# Side-chain changes in a minibinder against a Paenibacillus glycolipid-binding domain

A tyrosine stands out from the β-strands of this site, offering both an aromatic face and a hydroxyl group amid hydrophobic and charged neighbours. It belongs to the target, a glycolipid-binding domain-containing protein from Paenibacillus, paired here with a 65-residue helical minibinder. All structures and binding outcomes below were computed, and none was measured.

Target sequence: MEKGGMMMTYDVIWKRLEGEGLEYCTVTLQPATVIQGKVICADADRCFVEYEVKCDAEGGTEEVVVCYHEEQKLRTLKLERDHQDRWTVNGVVREELTGAKDIDIGVTPSTNVLPIRRLQLEIGQCAEVMAAWICFPEFKVQPLLQSYEKTGDNTYIYRSIDSGYTARLQVDANGVAMNYEDQWSAL

Starting binder: MTNEEAVEEINRLLDELFGTEDLKAWYDKFMAAYKYLDNEDFKLAIRAQKERLKKYMEQKRREAQ

This is the structural model for those sequences.
């Protein structure tokens, strides 16, 4: 971008395709990636999730805060990654996450932008990565083996390797999800 | 609070969510109204907000052109 370190920030709003839900998300891509989201759902477990993801200059996740409001409970996760890809969760070292560069927050398609931008795949290329995955409704962090295959200018196939789950993704020019097969669609 | 008052408050809060910076205060207001709302009315409020946001986002995209 031009001199002066201009800030590039825009909003994305997703609707859930299964059940009733919305997400309000602000994506900042310069000077470094920051993703801030607010998720509301009217499923059987009516909930509200708020999060902020901050990345380093290389696009790797550096700090994540997630607040999960479920009825009367407020549960918070704070994750940090150092430049040796070591992770802490609420201040506790989690060695099984070592080597992951990206957070994956299970209630939003926003964090898929992270490996998409970092990997810079060419059409036909496939890469395997490990994410630090926050799963819901358990609200726990565990490693998740994934692959991304670029199939077109703004299209990818996402796979969760262990489960075999696959989804086609359509993204905007910045790699932010616009359509996530059967799960989310941008408004 | 009546169900109708709760519906109005929830719709107002959904409109405010995108721009709020004090999410704890927002959430406290949300829960105070939400307990007077059945789940079908909440789903309807979400659907209505989706339609409002769809229009808002279409307008923002046109203004960016």
């Amino acid at each position: 971008m031009e001199k002066g370190g201009m800030m590039m920030t825009y909003d994305v709003i997703w609707k859930r395709l299964e059940g009733e839900g919305l997400e309000y998300c602000t994506v900042t891509l310069q000077p470094a990636t920051v993703i801030q989201g607010k998720v509301i759902c009217a499923d059987a477990d009516r909930c509200f999730v708020e999060y902020e993801v901050k990345c380093d200059a290389e696009g790797g996740t550096e700090e994540v805060v997630v607040c999960y409001h479920e009825e009367q409970k407020l549960r918070t996760l704070k994750l940090e990654r150092d430049h040796q890809d070591r992770w802490t969760v609420n201040g506790v070292v989690r060695e099984e996450l070592t080597g992951a560069k990206d957070i994956d927050i299970g209630v939003t398609p926003s964090t898929n932008v992270l490996p998409i931008r970092r990997l810079q795949l060419e059409i036909g290329q496939c890469a395997e990565v490990m994410a630090a995955w926050i799963c819901f409704p358990e609200f726990k962090v565990q490693p998740l083996l994934q692959s991304y295959e670029k199939t077109g200018d703004n299209t990818y196939i996402y796979r969760s390797i262990d489960s075999g789950y696959t989804a086609r993704l359509q993204v905007d020019a910045n790699g932010v999800a616009m359509n996530y097969e059967d799960q989310w669609s941008a408004l | 609070m009546t169900n109708e008052e709760a519906v109005e408050e929830i719709n107002r809060l959904l409109d405010e969510l995108f721009g709020t910076e004090d999410l704890k205060a927002w959430y406290d207001k949300f829960m105070a109204a939400y307990k007077y709302l059945d789940n079908e009315d909440f789903k309807l409020a979400i659907r209505a907000q989706k339609e409002r946001l769809k229009k808002y986002m279409e307008q923002k995209r046109r203004e960016a052109q």

## 1. Q49I

Q49I, in helix 3, was predicted to be very harmful. The glutamine had rested on target L22 and hydrogen-bonded to target Y24. Isoleucine touched target K15, L22 and L187 in a shifted pose, and helix 1 lost backbone hydrogen bonds to the target. The missing amide or the branched shape may have been responsible.

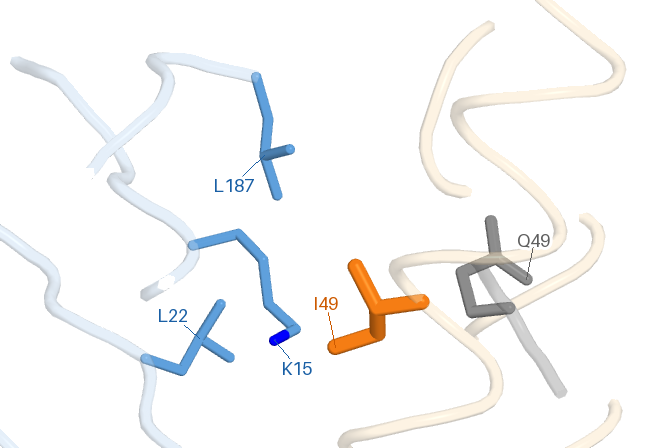
Q49I near target K15, L22 and L187, with the old binder overlaid on the new pose, the old side chain gray, the new one orange and target residues blue. Each close-up shows one of several predicted models, with close polar atoms joined by dashes; the text goes by what most predictions agree on, which may be fewer bonds.

## 2. R61K

Although it kept the charge, R61K was also predicted to be very harmful. Near the end of helix 3, arginine had hydrogen-bonded to the backbone of target L187, which lysine only grazed. That bond probably depended on arginine's longer reach.

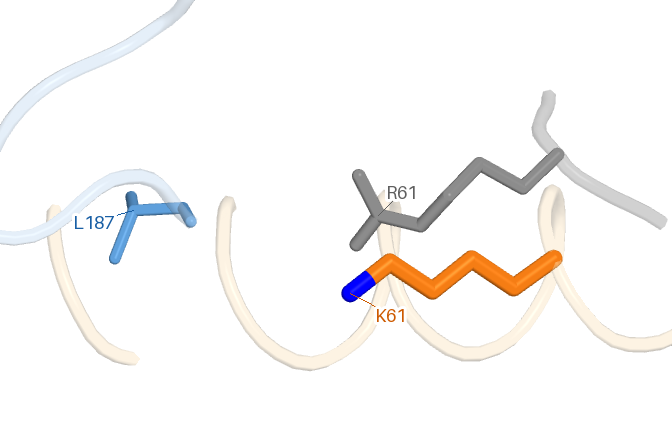
R61K beside target L187.

## 3. F30W

The prediction for F30W, in helix 2, was harmful. Both rings lay against target I40, but binder L14 and L17 lost backbone hydrogen bonds to target Y24 and K38, while binder N39 gained a bond to target R46. The larger ring may have disturbed how the helices sat.

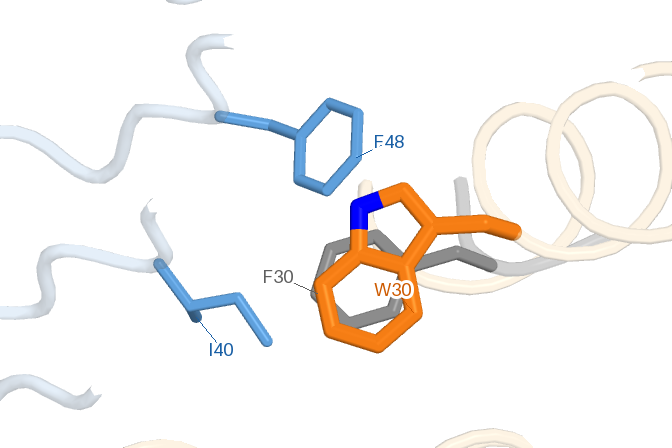
F30W with target I40 and F48.

## 4. K50E

K50E, a charge reversal in helix 3, was predicted to be helpful. Lysine had formed a salt bridge with target E20 while lying against the positive target K15. Glutamate paired with K15 instead and also reached target L187, which apparently outweighed its closeness to the negative E20. The change was carried forward.

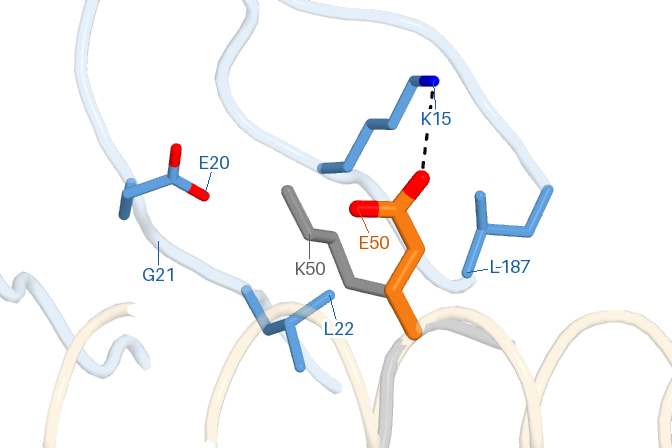
K50E among target K15, E20, G21, L22 and L187.

## 5. F18T

In helix 1, F18T was predicted to be harmless. Phenylalanine had leaned on target D11 and Y24, whereas threonine made no lasting contact, suggesting that the ring was dispensable. With no gain, the change was not kept.

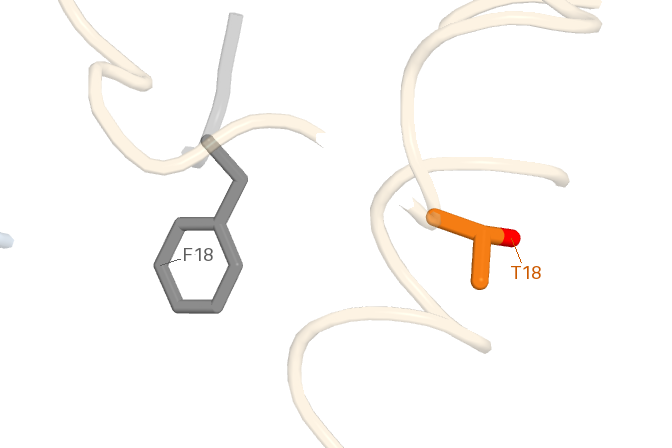
F18T, with the old binder overlaid on the new pose.

## 6. F18P

F18P was predicted to be helpful and joined K50E in the best design so far. Like threonine, proline gave up target D11 and Y24, and binder K24 came close to the like-charged target K38. The contacts therefore did not explain its advantage, though proline's restricted backbone may have mattered.

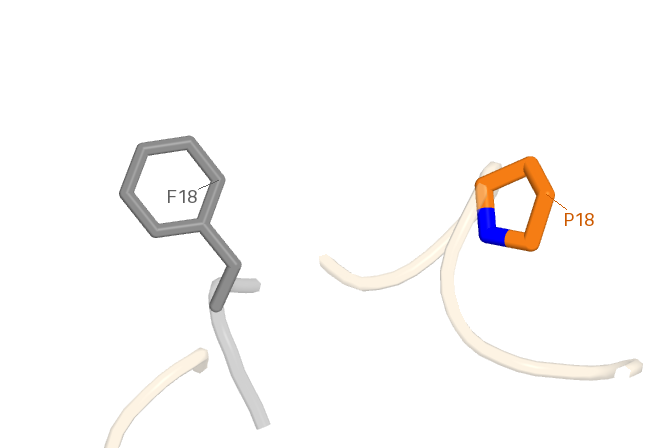
F18P, with the old binder superposed on the new pose.

## 7. L53I

L53I came out as harmless in the prediction and was not kept. This helix 3 position held on to target I13 and added target L22 and L187, but neighbouring contacts were lost, including binder I46 against target I40. The gains and losses may have cancelled.

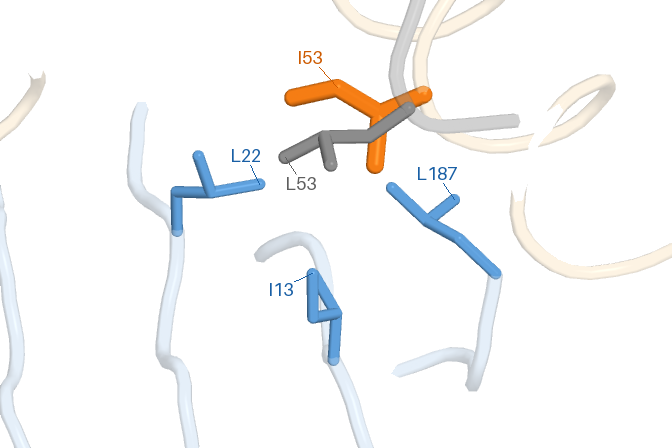
L53I with target I13, L22 and L187.

## 8. D28S

Removing a helix 2 charge with D28S was predicted to be harmless. Aspartate had formed a salt bridge with target K38, which serine scarcely reached. Such pairs often contribute little when water competes for both charges, as may have happened here. Aspartate stayed.

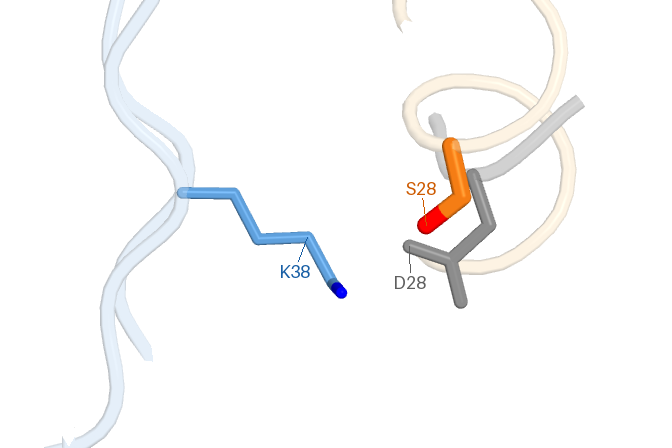
D28S beside target K38.

## 9. Y27R

Y27R was predicted to be severely harmful. In the best design so far, this helix 2 tyrosine had left its starting place by target F48 and H69 to lie on target Y24, K38 and I40, hydrogen-bonding to the backbone of target L22 and K38. Arginine instead paired with target E50 and contacted target F48 and H69 as the pose shifted. Those interactions seemed a poor substitute for the ring's packing.

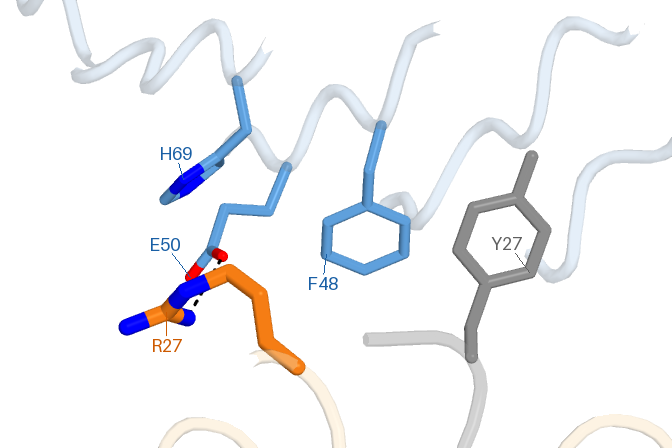
Y27R near target F48, E50 and H69, with the old binder overlaid on the new pose.

## 10. F42W

F42W, in helix 3, made no appreciable difference to predicted binding and was set aside. Phenylalanine had contacted target I40, A42, R46 and F48. Tryptophan kept A42 and R46 and added target D43, while binder F30 took up I40, perhaps compensating.

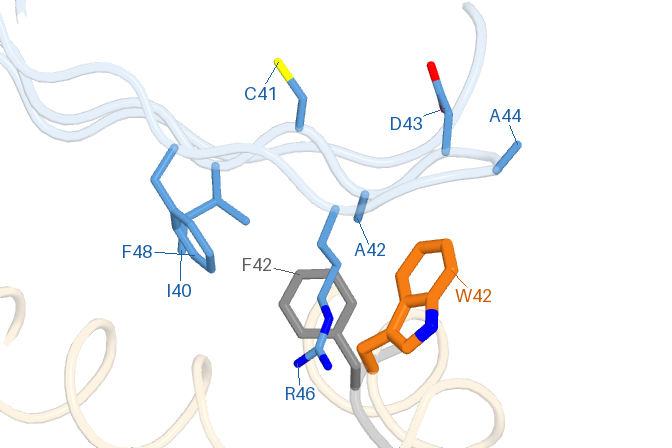
F42W among target I40, A42, D43, R46 and F48.

## 11. F42K

At the same position, F42K was predicted to be helpful and was carried forward. Lysine surrendered the ring's contacts and only brushed target A42, while binder F30 met target I40 and binder K43 met target E20. A flexible side chain may have let its neighbours settle, but tryptophan had also brought F30 onto I40, so that contact alone did not explain the gain.

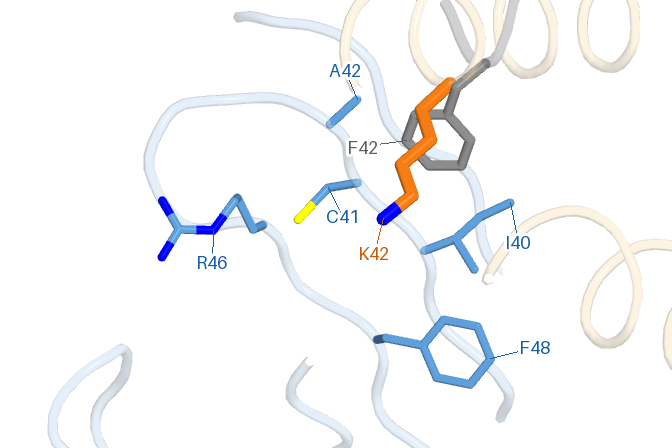
F42K with target I40, C41, A42, R46 and F48.

## 12. Q49Y

The Q49Y variant was predicted to be harmful. Tyrosine touched target L22 just as glutamine had, but binder Y27 lost its hydrogen bond to that residue's backbone, and binder D28 no longer lay against target K38. The ring may have crowded the interface.

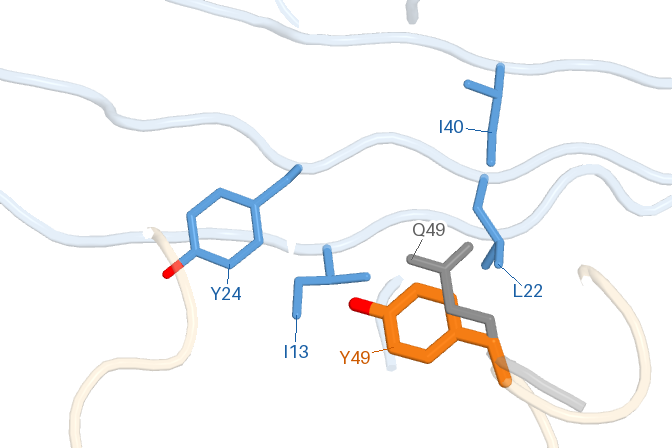
Q49Y among target I13, L22, Y24 and I40.

## 13. Q49A

Q49A was predicted to be helpful and entered the best design so far. Alanine kept little of glutamine's contact with target L22, but binder E50 now reached target L187, and binder D28 was no longer near the like-charged target E50. Together with the isoleucine and tyrosine variants, this suggested limited room at position 49, although isoleucine was tested in the starting design.

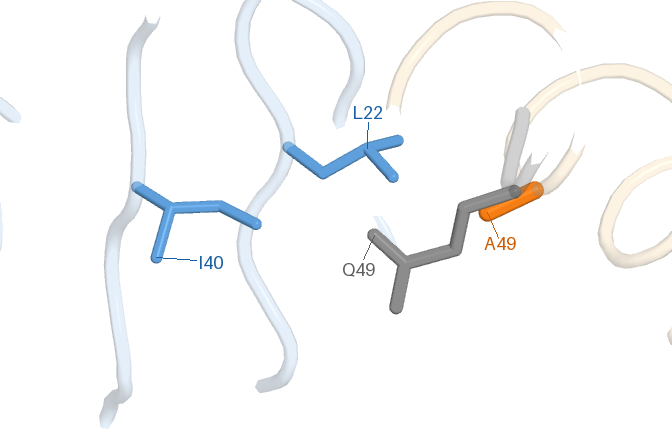
Q49A with target L22 and I40.

## 14. I46L

The prediction for I46L, in helix 3, was harmless. Leucine preserved the contacts with target E20, L22, I40, C41 and A42, losing only G21. Either aliphatic shape seemed to suit this largely nonpolar patch, and isoleucine stayed.

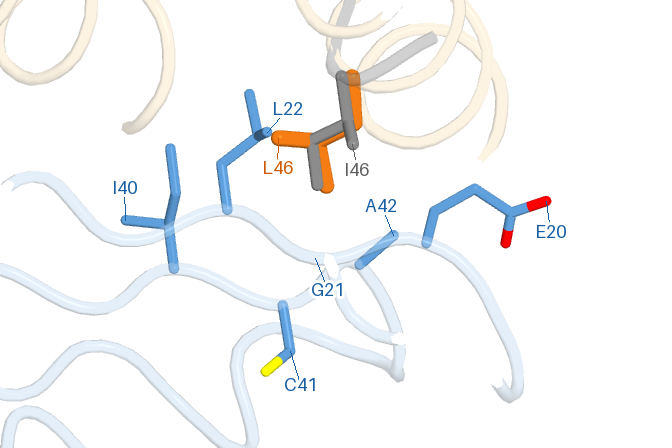
I46L against target E20, G21, L22, I40, C41 and A42.

## 15. R47N

R47N left predicted binding about level and was not kept. This helix 3 arginine had formed a salt bridge with E20 in a target loop, which asparagine hardly touched. The pair apparently contributed little.

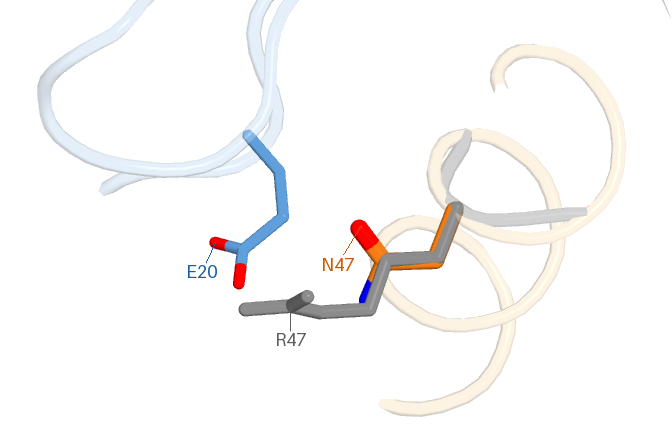
R47N beside target E20.

## 16. K43N

One helical turn away, K43N was predicted to be harmless. Lysine's contact with target E20 gave way to a hydrogen bond from asparagine to target R46. Elsewhere, binder Y27 regained target I40, while binder Y34 lost its bond to the backbone of target C41. The trade looked even, and lysine stayed.

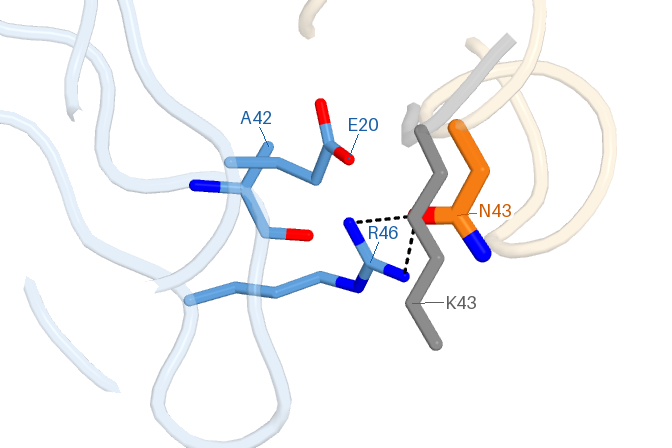
K43N with target E20, A42 and R46.

## 17. Y27F

Y27F was predicted to be harmless and was not adopted. Phenylalanine lost the hydrogen bonds to the backbone of target L22 and K38 but still lay against target Y24 and K38. Set beside Y27R, this implied that the ring mattered more than the hydroxyl.

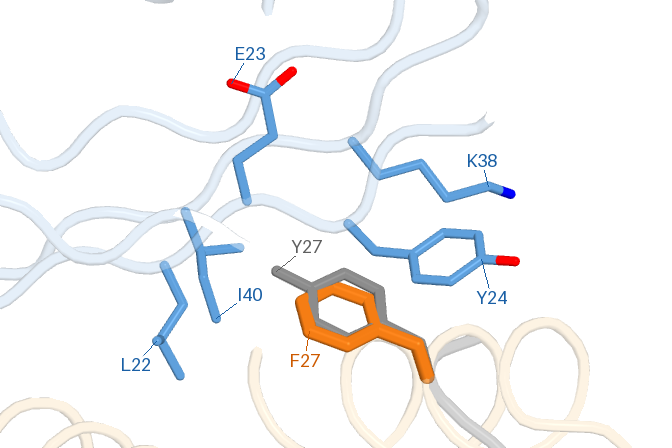
Y27F among target L22, E23, Y24, K38 and I40.

## What this target wants from a binder

The best design overall carried F18P+F42K+Q49A+K50E and was predicted to bind far better than the start, with a confidently modelled interface.

Final binder: MTNEEAVEEINRLLDELPGTEDLKAWYDKFMAAYKYLDNEDKKLAIRAAEERLKKYMEQKRREAQ

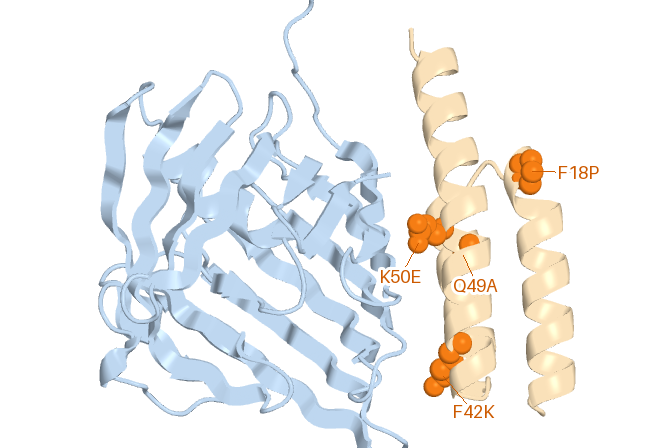
The final complex, with the target pale blue, the binder pale orange and side chains that differ from the start as orange spheres.

Helices 2 and 3 carried the modelled interface. From helix 2, binder Y27 lay on target Y24 and K38, while binder F30, M31 and Y34 together covered target I40 and F48. From helix 3, binder I46 sat over target L22 and I40, and binder L53 and M57 met target I13.

On the binder, the predictions favored an aromatic ring at 27, an aliphatic side chain at 46, a small one at 49, an acid at 50 facing target K15, and arginine at 61 reaching the backbone of target L187. They also preferred proline at 18 and lysine at 42, though neither made substantial contact. The salt bridges from positions 28 and 47 each appeared optional. The choices to avoid, by these predictions, were arginine at 27, tryptophan at 30, isoleucine or tyrosine at 49, and lysine at 61.